Biochemist: How does a small helical binder cover a surface where leucines and phenylalanines lie among charged side chains? It has to bury the greasy groups without stranding the charges away from water. Our target is a survivin-related apoptosis inhibitor from Chironomini, possibly one domain of it.

The target sequence is: MPSLDKTNSSNISTGLEKLETLLKTLKLFEEDRVKTFEDWSFSEDEKCSISEMAKAGFCFTGDMSKDDDSATCFVCGKVLDGWENTDDPWIEHQKHSANCQFVKMRRSEDELTVEEFLDLFKHISRQYLTNQYKKKEAVFIEVVQNIREIIKNQQF

The starting minibinder is: MSKAEIVVLILAFIFIEELEKAFKGVDKKKPLKKSDKKIIKKAIRKFIELLKELKKEIEKEEK

Structural biologist: The binder has two helices joined by a loop. Nothing here has been made or assayed, so all structures and binding effects are predictions. Each round mutates the best design so far, the template, and is compared with it.

Biochemist: What does Ala4 to Asn do, early in the first helix?

Structural biologist: Predicted affinity is about the same, so the template stays. Like alanine, asparagine rests against the target's Asn11 and Ile12, and its amide finds no new partner.

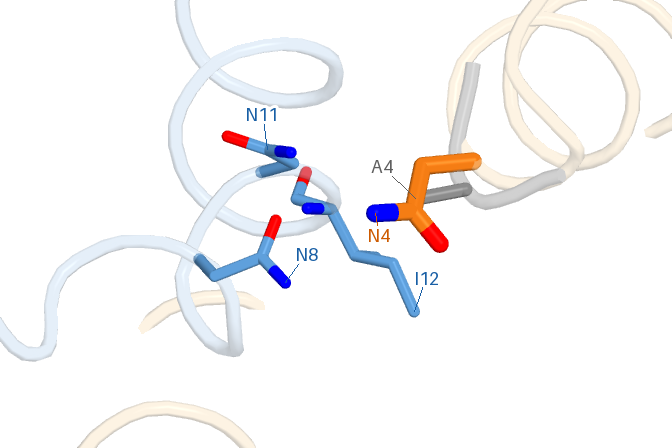
Ala4 to Asn, with the old side chain gray, the new one orange, and target residues Asn8, Asn11 and Ile12 blue. These views use one predicted model apiece and draw its polar contacts as dashes; some don't hold up in repeat predictions, and the text doesn't count them.

Biochemist: And Lys30 to Trp in the loop, with Ile44 to Leu in the second helix?

Structural biologist: The pair is predicted to weaken binding and is dropped. In the template, Lys30 touches target Val114 and shares a backbone hydrogen bond with it, while Ile44 meets target Phe121. The mutant cannot be placed reliably, and neither mutation can be blamed alone.

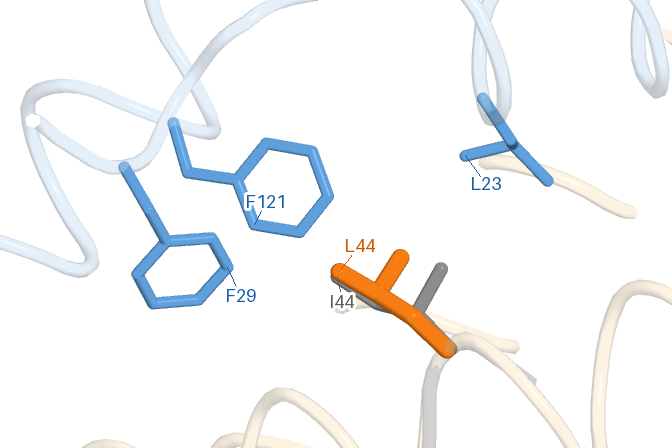
Ile44 to Leu, overlaid on the template's pose, with target Leu23, Phe29 and Phe121.

Biochemist: What about Ala4 to Phe?

Structural biologist: That is a poorer predicted binder. The ring only grazes target Ile12, giving up alanine's fit against Asn11 and Ile12, although binder Ile10 gains target Phe140 and Val143. Since asparagine is tolerated, the site probably accepts modest side chains but not a large ring.

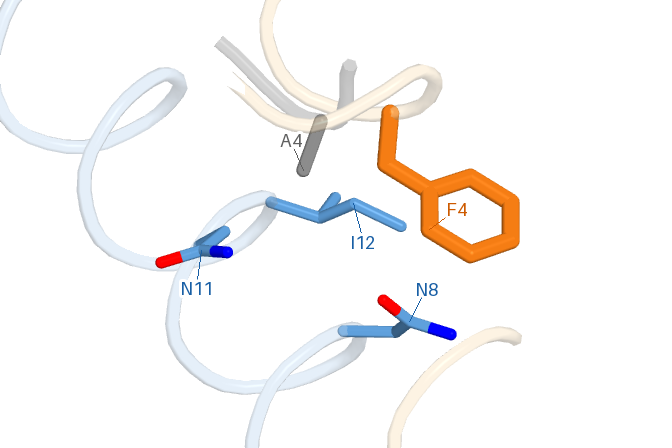
Ala4 to Phe beside target Asn8, Asn11 and Ile12.

Biochemist: Lys41 to Met, in the second helix?

Structural biologist: The modelled interaction hardly changes. Methionine loses the salt bridge to target Glu31 but still lies against Phe29, which suggests that this charge pair contributes little. Lysine stays.

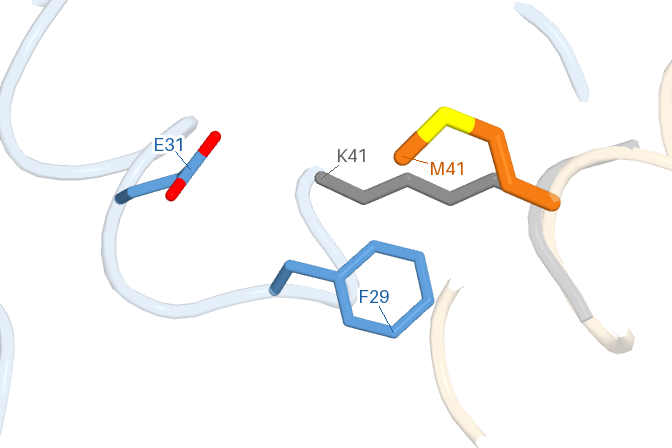
Lys41 to Met with target Phe29 and Glu31.

Biochemist: How does Glu5 to Ser fare in the first helix?

Structural biologist: Predicted binding holds level, and the mutation is not kept. Glutamate leans on target Tyr133, whereas the shorter serine has no consistent partner. Elsewhere, binder Lys28 picks up target Val114.

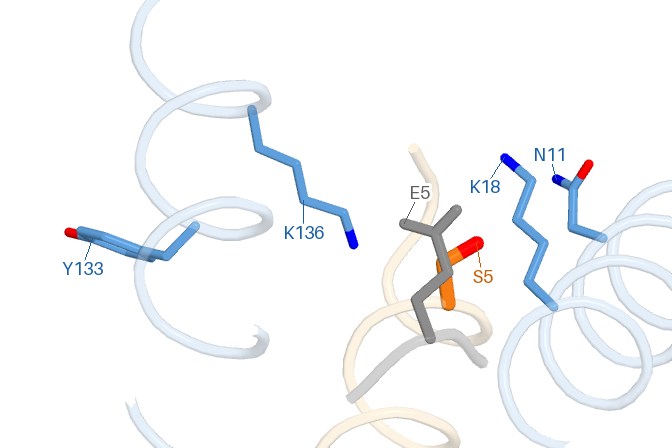
Glu5 to Ser with target Asn11, Lys18, Tyr133 and Lys136.

Biochemist: Lys37 to Trp, near the start of the second helix?

Structural biologist: Predicted affinity is much lower. Lysine lays its hydrocarbon stem on target Phe29 and makes salt bridges with Glu109 and Asp110. The mutant has no dependable placement, but a bulky neutral ring plausibly cannot serve both the aromatic and the acidic neighbours.

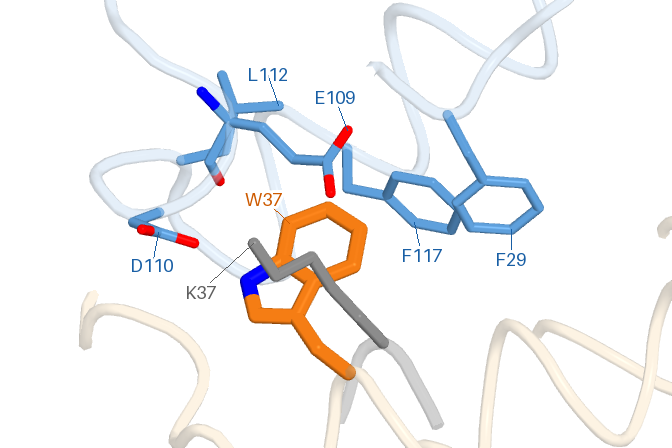
Lys37 to Trp with target Phe29, Glu109 and Asp110.

Biochemist: What happens with Lys3 to Pro in the first helix, plus Leu32 to Gly in the loop?

Structural biologist: The modelled interaction gets far weaker. Template Lys3 touches target Pro2, while Leu32 nestles against target Val114 and Phe117 and makes a backbone hydrogen bond to Leu112. How the mutant would sit is uncertain. Proline can disturb a helix and glycine removes a hydrophobic anchor, so either could be responsible.

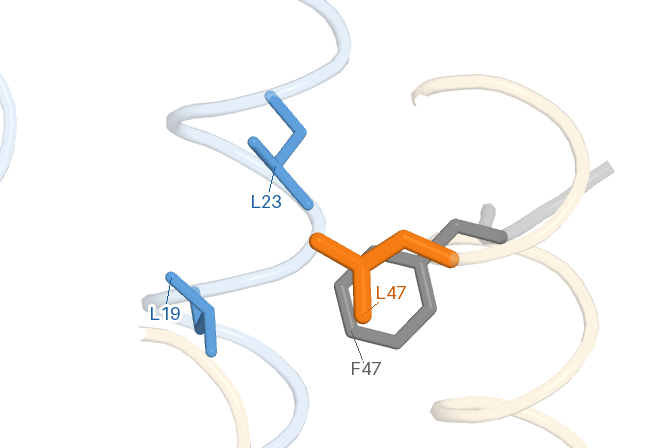
Leu32 to Gly, overlaid on the template's pose, with target Leu112, Val114 and Phe117.

Biochemist: And Phe47 to Leu, in the second helix?

Structural biologist: It makes little difference to predicted binding. Phenylalanine reaches target Leu19 and Leu23; leucine retains only Leu23, while binder Ile10 gains target Val143. A smaller hydrophobic group seems sufficient, but the template is unchanged.

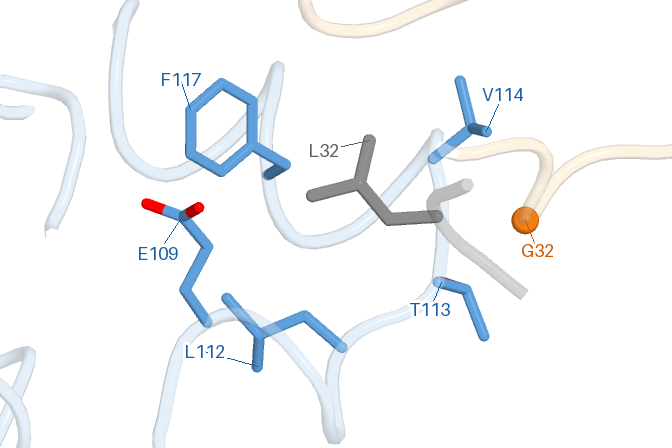
Phe47 to Leu beside target Leu19 and Leu23.

Biochemist: Further along that helix, what about Leu54 to Phe?

Structural biologist: It is predicted to weaken binding. Leucine only brushes target Leu16, and the mutant lacks a reliable pose, so the contacts do not explain the loss.

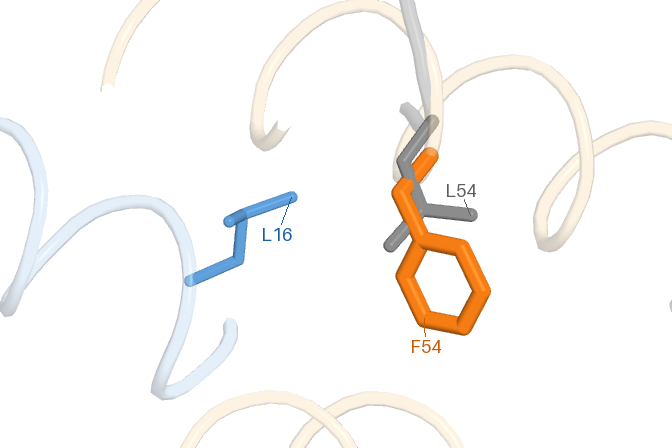
Leu54 to Phe near target Leu16.

Biochemist: Phe13 to Glu in the first helix, with Lys30 to Gly in the loop?

Structural biologist: Predicted affinity is much higher, and this becomes the template. Where Phe13 rests on target Leu129, Glu13 forms a salt bridge with target Arg126 and touches Val144. Gly30 gives up lysine's packing on target Val114 but preserves the backbone hydrogen bond, and binder Val8 loses target Leu19. The new charge pair may help, as may glycine's freedom to bend the loop, but their contributions cannot be separated.

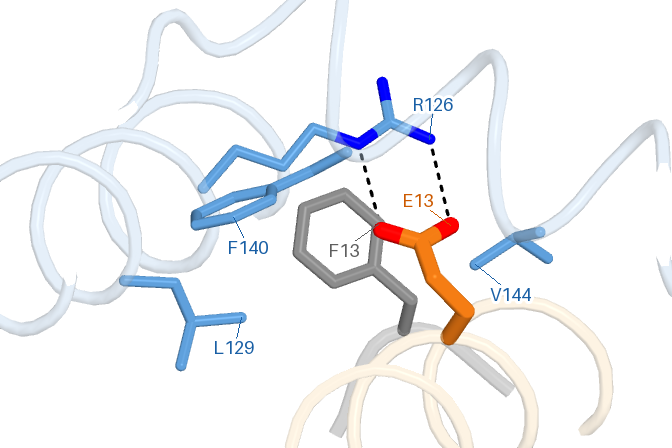
Phe13 to Glu with target Arg126, Leu129, Phe140 and Val144.

Biochemist: What follows from Val8 to Phe, in the first helix?

Structural biologist: It gives a poorer predicted binder, so valine stays. Valine now sits against target Gly15 and Tyr133. Phenylalanine instead reaches Lys18, Leu19, Leu22, Ser125 and Tyr128, and the binder shifts. Despite new contacts near its amino terminus, its Ala4, Leu9 and Ile10 lose target Ile12, Phe140 and Ile147, respectively. The ring seems to make room for itself at its neighbours' expense.

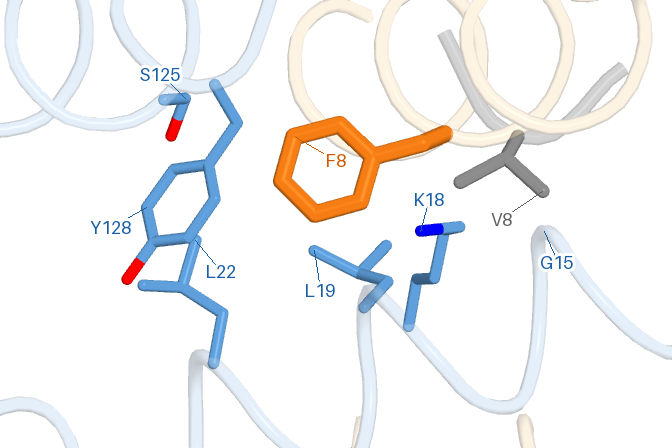
Val8 to Phe, with the old binder overlaid on the new pose, near target Gly15, Lys18, Leu19, Leu22, Ser125 and Tyr128.

Biochemist: And Ile16 to Phe, on the same helix?

Structural biologist: This is predicted to strengthen binding and joins the template. Isoleucine contacts only target Lys122, whereas phenylalanine spans Phe121, Lys122 and Ser125. Binder Ile40 also gains target Phe121, and Met1 gains Tyr133, though binder Leu9, Ile10 and Glu13 lose some packing. Fuller coverage around Phe121 probably outweighs those losses.

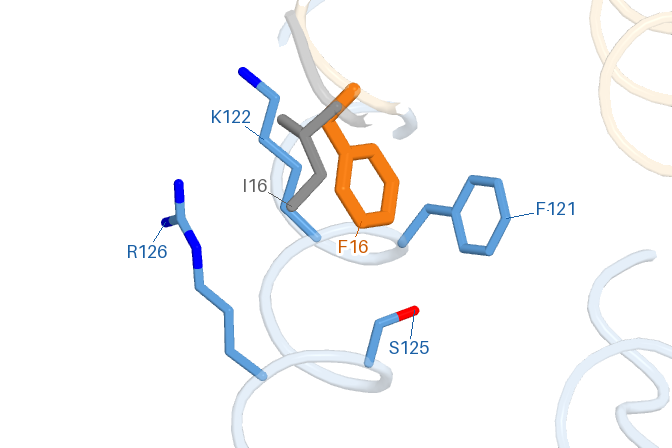
Ile16 to Phe with target Phe121, Lys122, Ser125 and Arg126.

Biochemist: How does Lys41 to Met behave on this template?

Structural biologist: Again predicted affinity barely moves, and lysine stays. Contact with target Phe29 survives while the Glu31 salt bridge goes, reinforcing the inference that this bridge is dispensable.

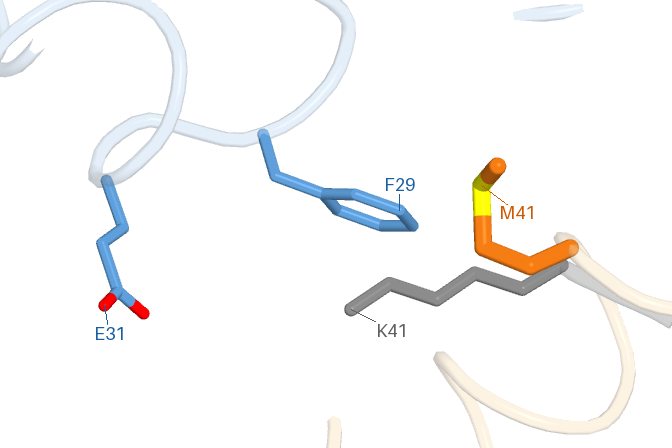
Lys41 to Met beside target Phe29 and Glu31.

Biochemist: Ala12 to Asn, midway along the first helix?

Structural biologist: The modelled interaction gets stronger, so Asn12 is carried forward. Alanine scarcely reaches target Leu19 and Leu129. Asparagine fits against Leu129 and hydrogen bonds to Ser125, probably filling spare room while giving that hydroxyl a partner. Binder Val7, Leu9 and Ile10 also gain target Ile12, Phe140 and Ile147, respectively, although Met1 leaves target Tyr133 and Lys55 loses a salt bridge to target Glu20.

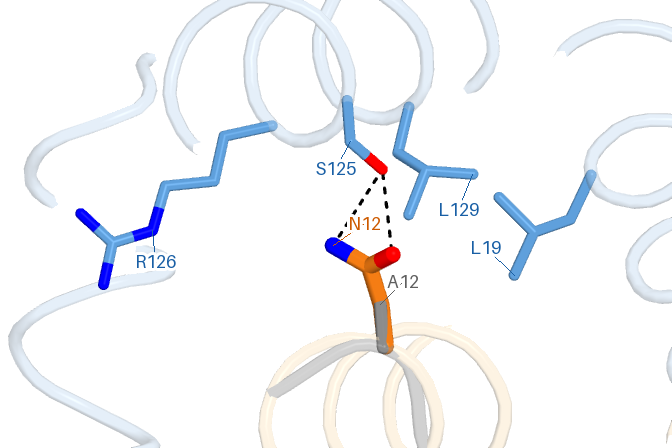
Ala12 to Asn, with the old binder overlaid on the new pose, near target Leu19, Ser125 and Leu129.

Biochemist: One helical turn earlier, what does Leu9 to Met do?

Structural biologist: Predicted binding is much the same, leaving the template as it is. Leucine lies against target Leu129, Tyr133 and Phe140, while methionine only skims the first two. Close packing here appears not to be critical.

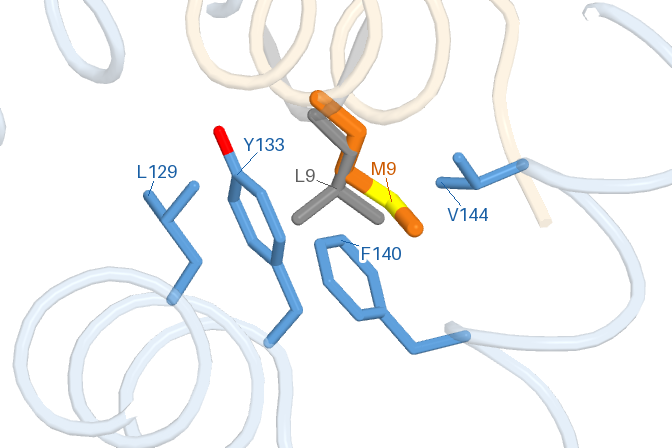
Leu9 to Met with target Leu129, Tyr133 and Phe140.

Biochemist: And Leu9 to Phe?

Structural biologist: It is a comparable predicted binder and is not adopted. The ring keeps target Leu129 and Phe140 and swaps Tyr133 for Val144, apparently an even trade of hydrophobic surface.

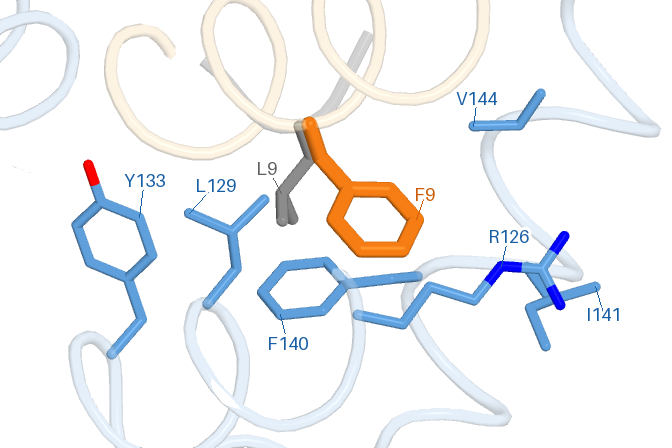
Leu9 to Phe with target Leu129, Tyr133, Phe140 and Val144.

Biochemist: What about Glu5 to Leu with Phe23 to Val, at opposite ends of the first helix?

Structural biologist: Predicted affinity is lower, so neither is kept. Leu5 retains target Tyr133 and adds Lys135. Phe23 covers target Val114 and Leu118, but valine hardly reaches Leu118. Binder Lys28 and Ile40 also lose packing against target Glu115 and Phe121, respectively. The missing ring is a plausible cause, though this round does not isolate it.

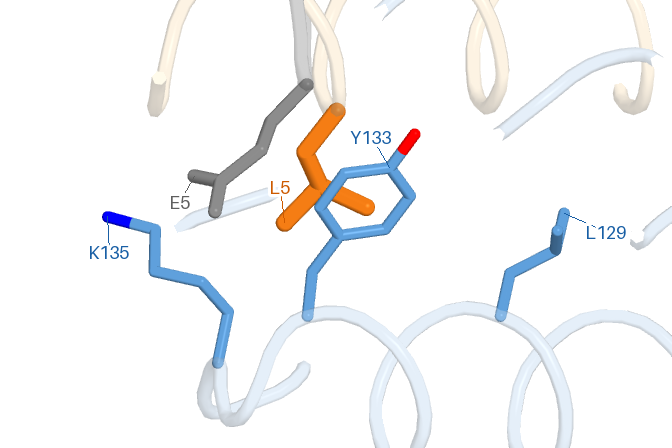
Glu5 to Leu with target Leu129, Tyr133 and Lys135.

Biochemist: How about Leu9 to Val?

Structural biologist: The modelled interaction is about as strong, and leucine stays. Valine keeps only target Phe140 from leucine's partners, while binder Met1 gains target Val139. This position seems to accept hydrophobic groups of several sizes.

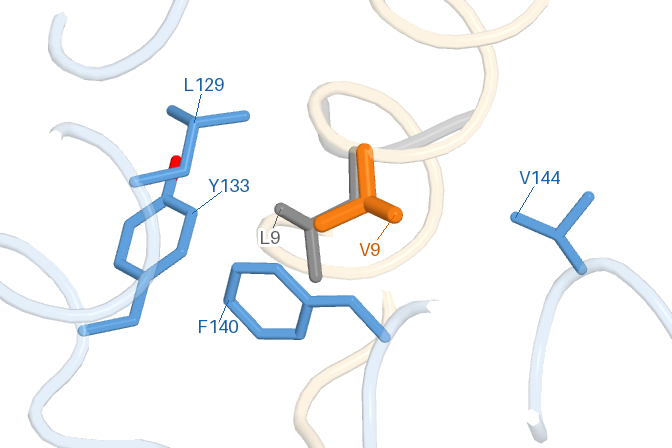
Leu9 to Val with target Leu129, Tyr133, Phe140 and Val144.

Biochemist: Which design comes out best overall?

Structural biologist: The one carrying Ala12 to Asn, Phe13 to Glu, Ile16 to Phe and Lys30 to Gly. It is a far better predicted binder than the start, with a confidently modelled interface.

Its sequence is: MSKAEIVVLILNEIFFEELEKAFKGVDKKGPLKKSDKKIIKKAIRKFIELLKELKKEIEKEEK

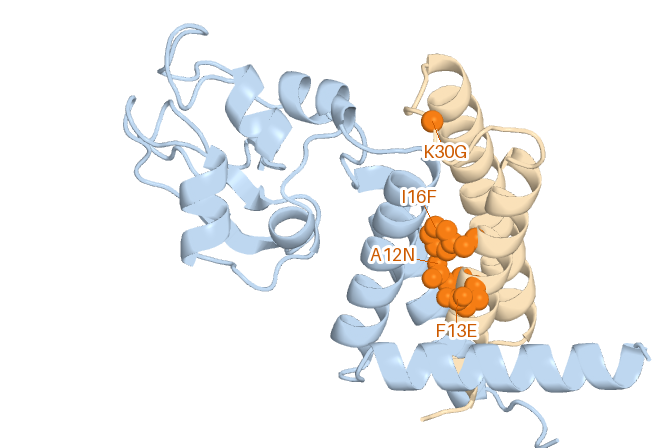
The final complex, with the target pale blue, the binder pale orange, and side chains that differ from the start as orange spheres.

Biochemist: So what does this target want from a binder?

Structural biologist: The predictions favor a hydrophobic core with well-matched polar groups beside it. Binder Phe15, Phe16, Leu19, Ile40 and Ile44 surround target Phe121, with an aromatic ring preferred to isoleucine at 16. Binder Phe23 and Leu32 cover the patch around target Val114, while Phe47, Ile48 and Leu51 cover target Leu19 and Leu23.

For polar partners, they favor Asn12 facing target Ser125 and Lys37 facing target Glu109. They also favor, as a pair, Glu13 facing target Arg126 and Gly30 with its backbone bond to target Val114. Binder positions 9, 41 and 47 tolerate the hydrophobic replacements tried, and position 5 tolerates serine.

The predictions argue against large rings at binder positions 4, 8, 54 and especially 37. They also disfavor Trp30 with Leu44, Pro3 with Gly32, and Leu5 with Val23, so the cautious choice is to keep substantial hydrophobic side chains at 23 and 32.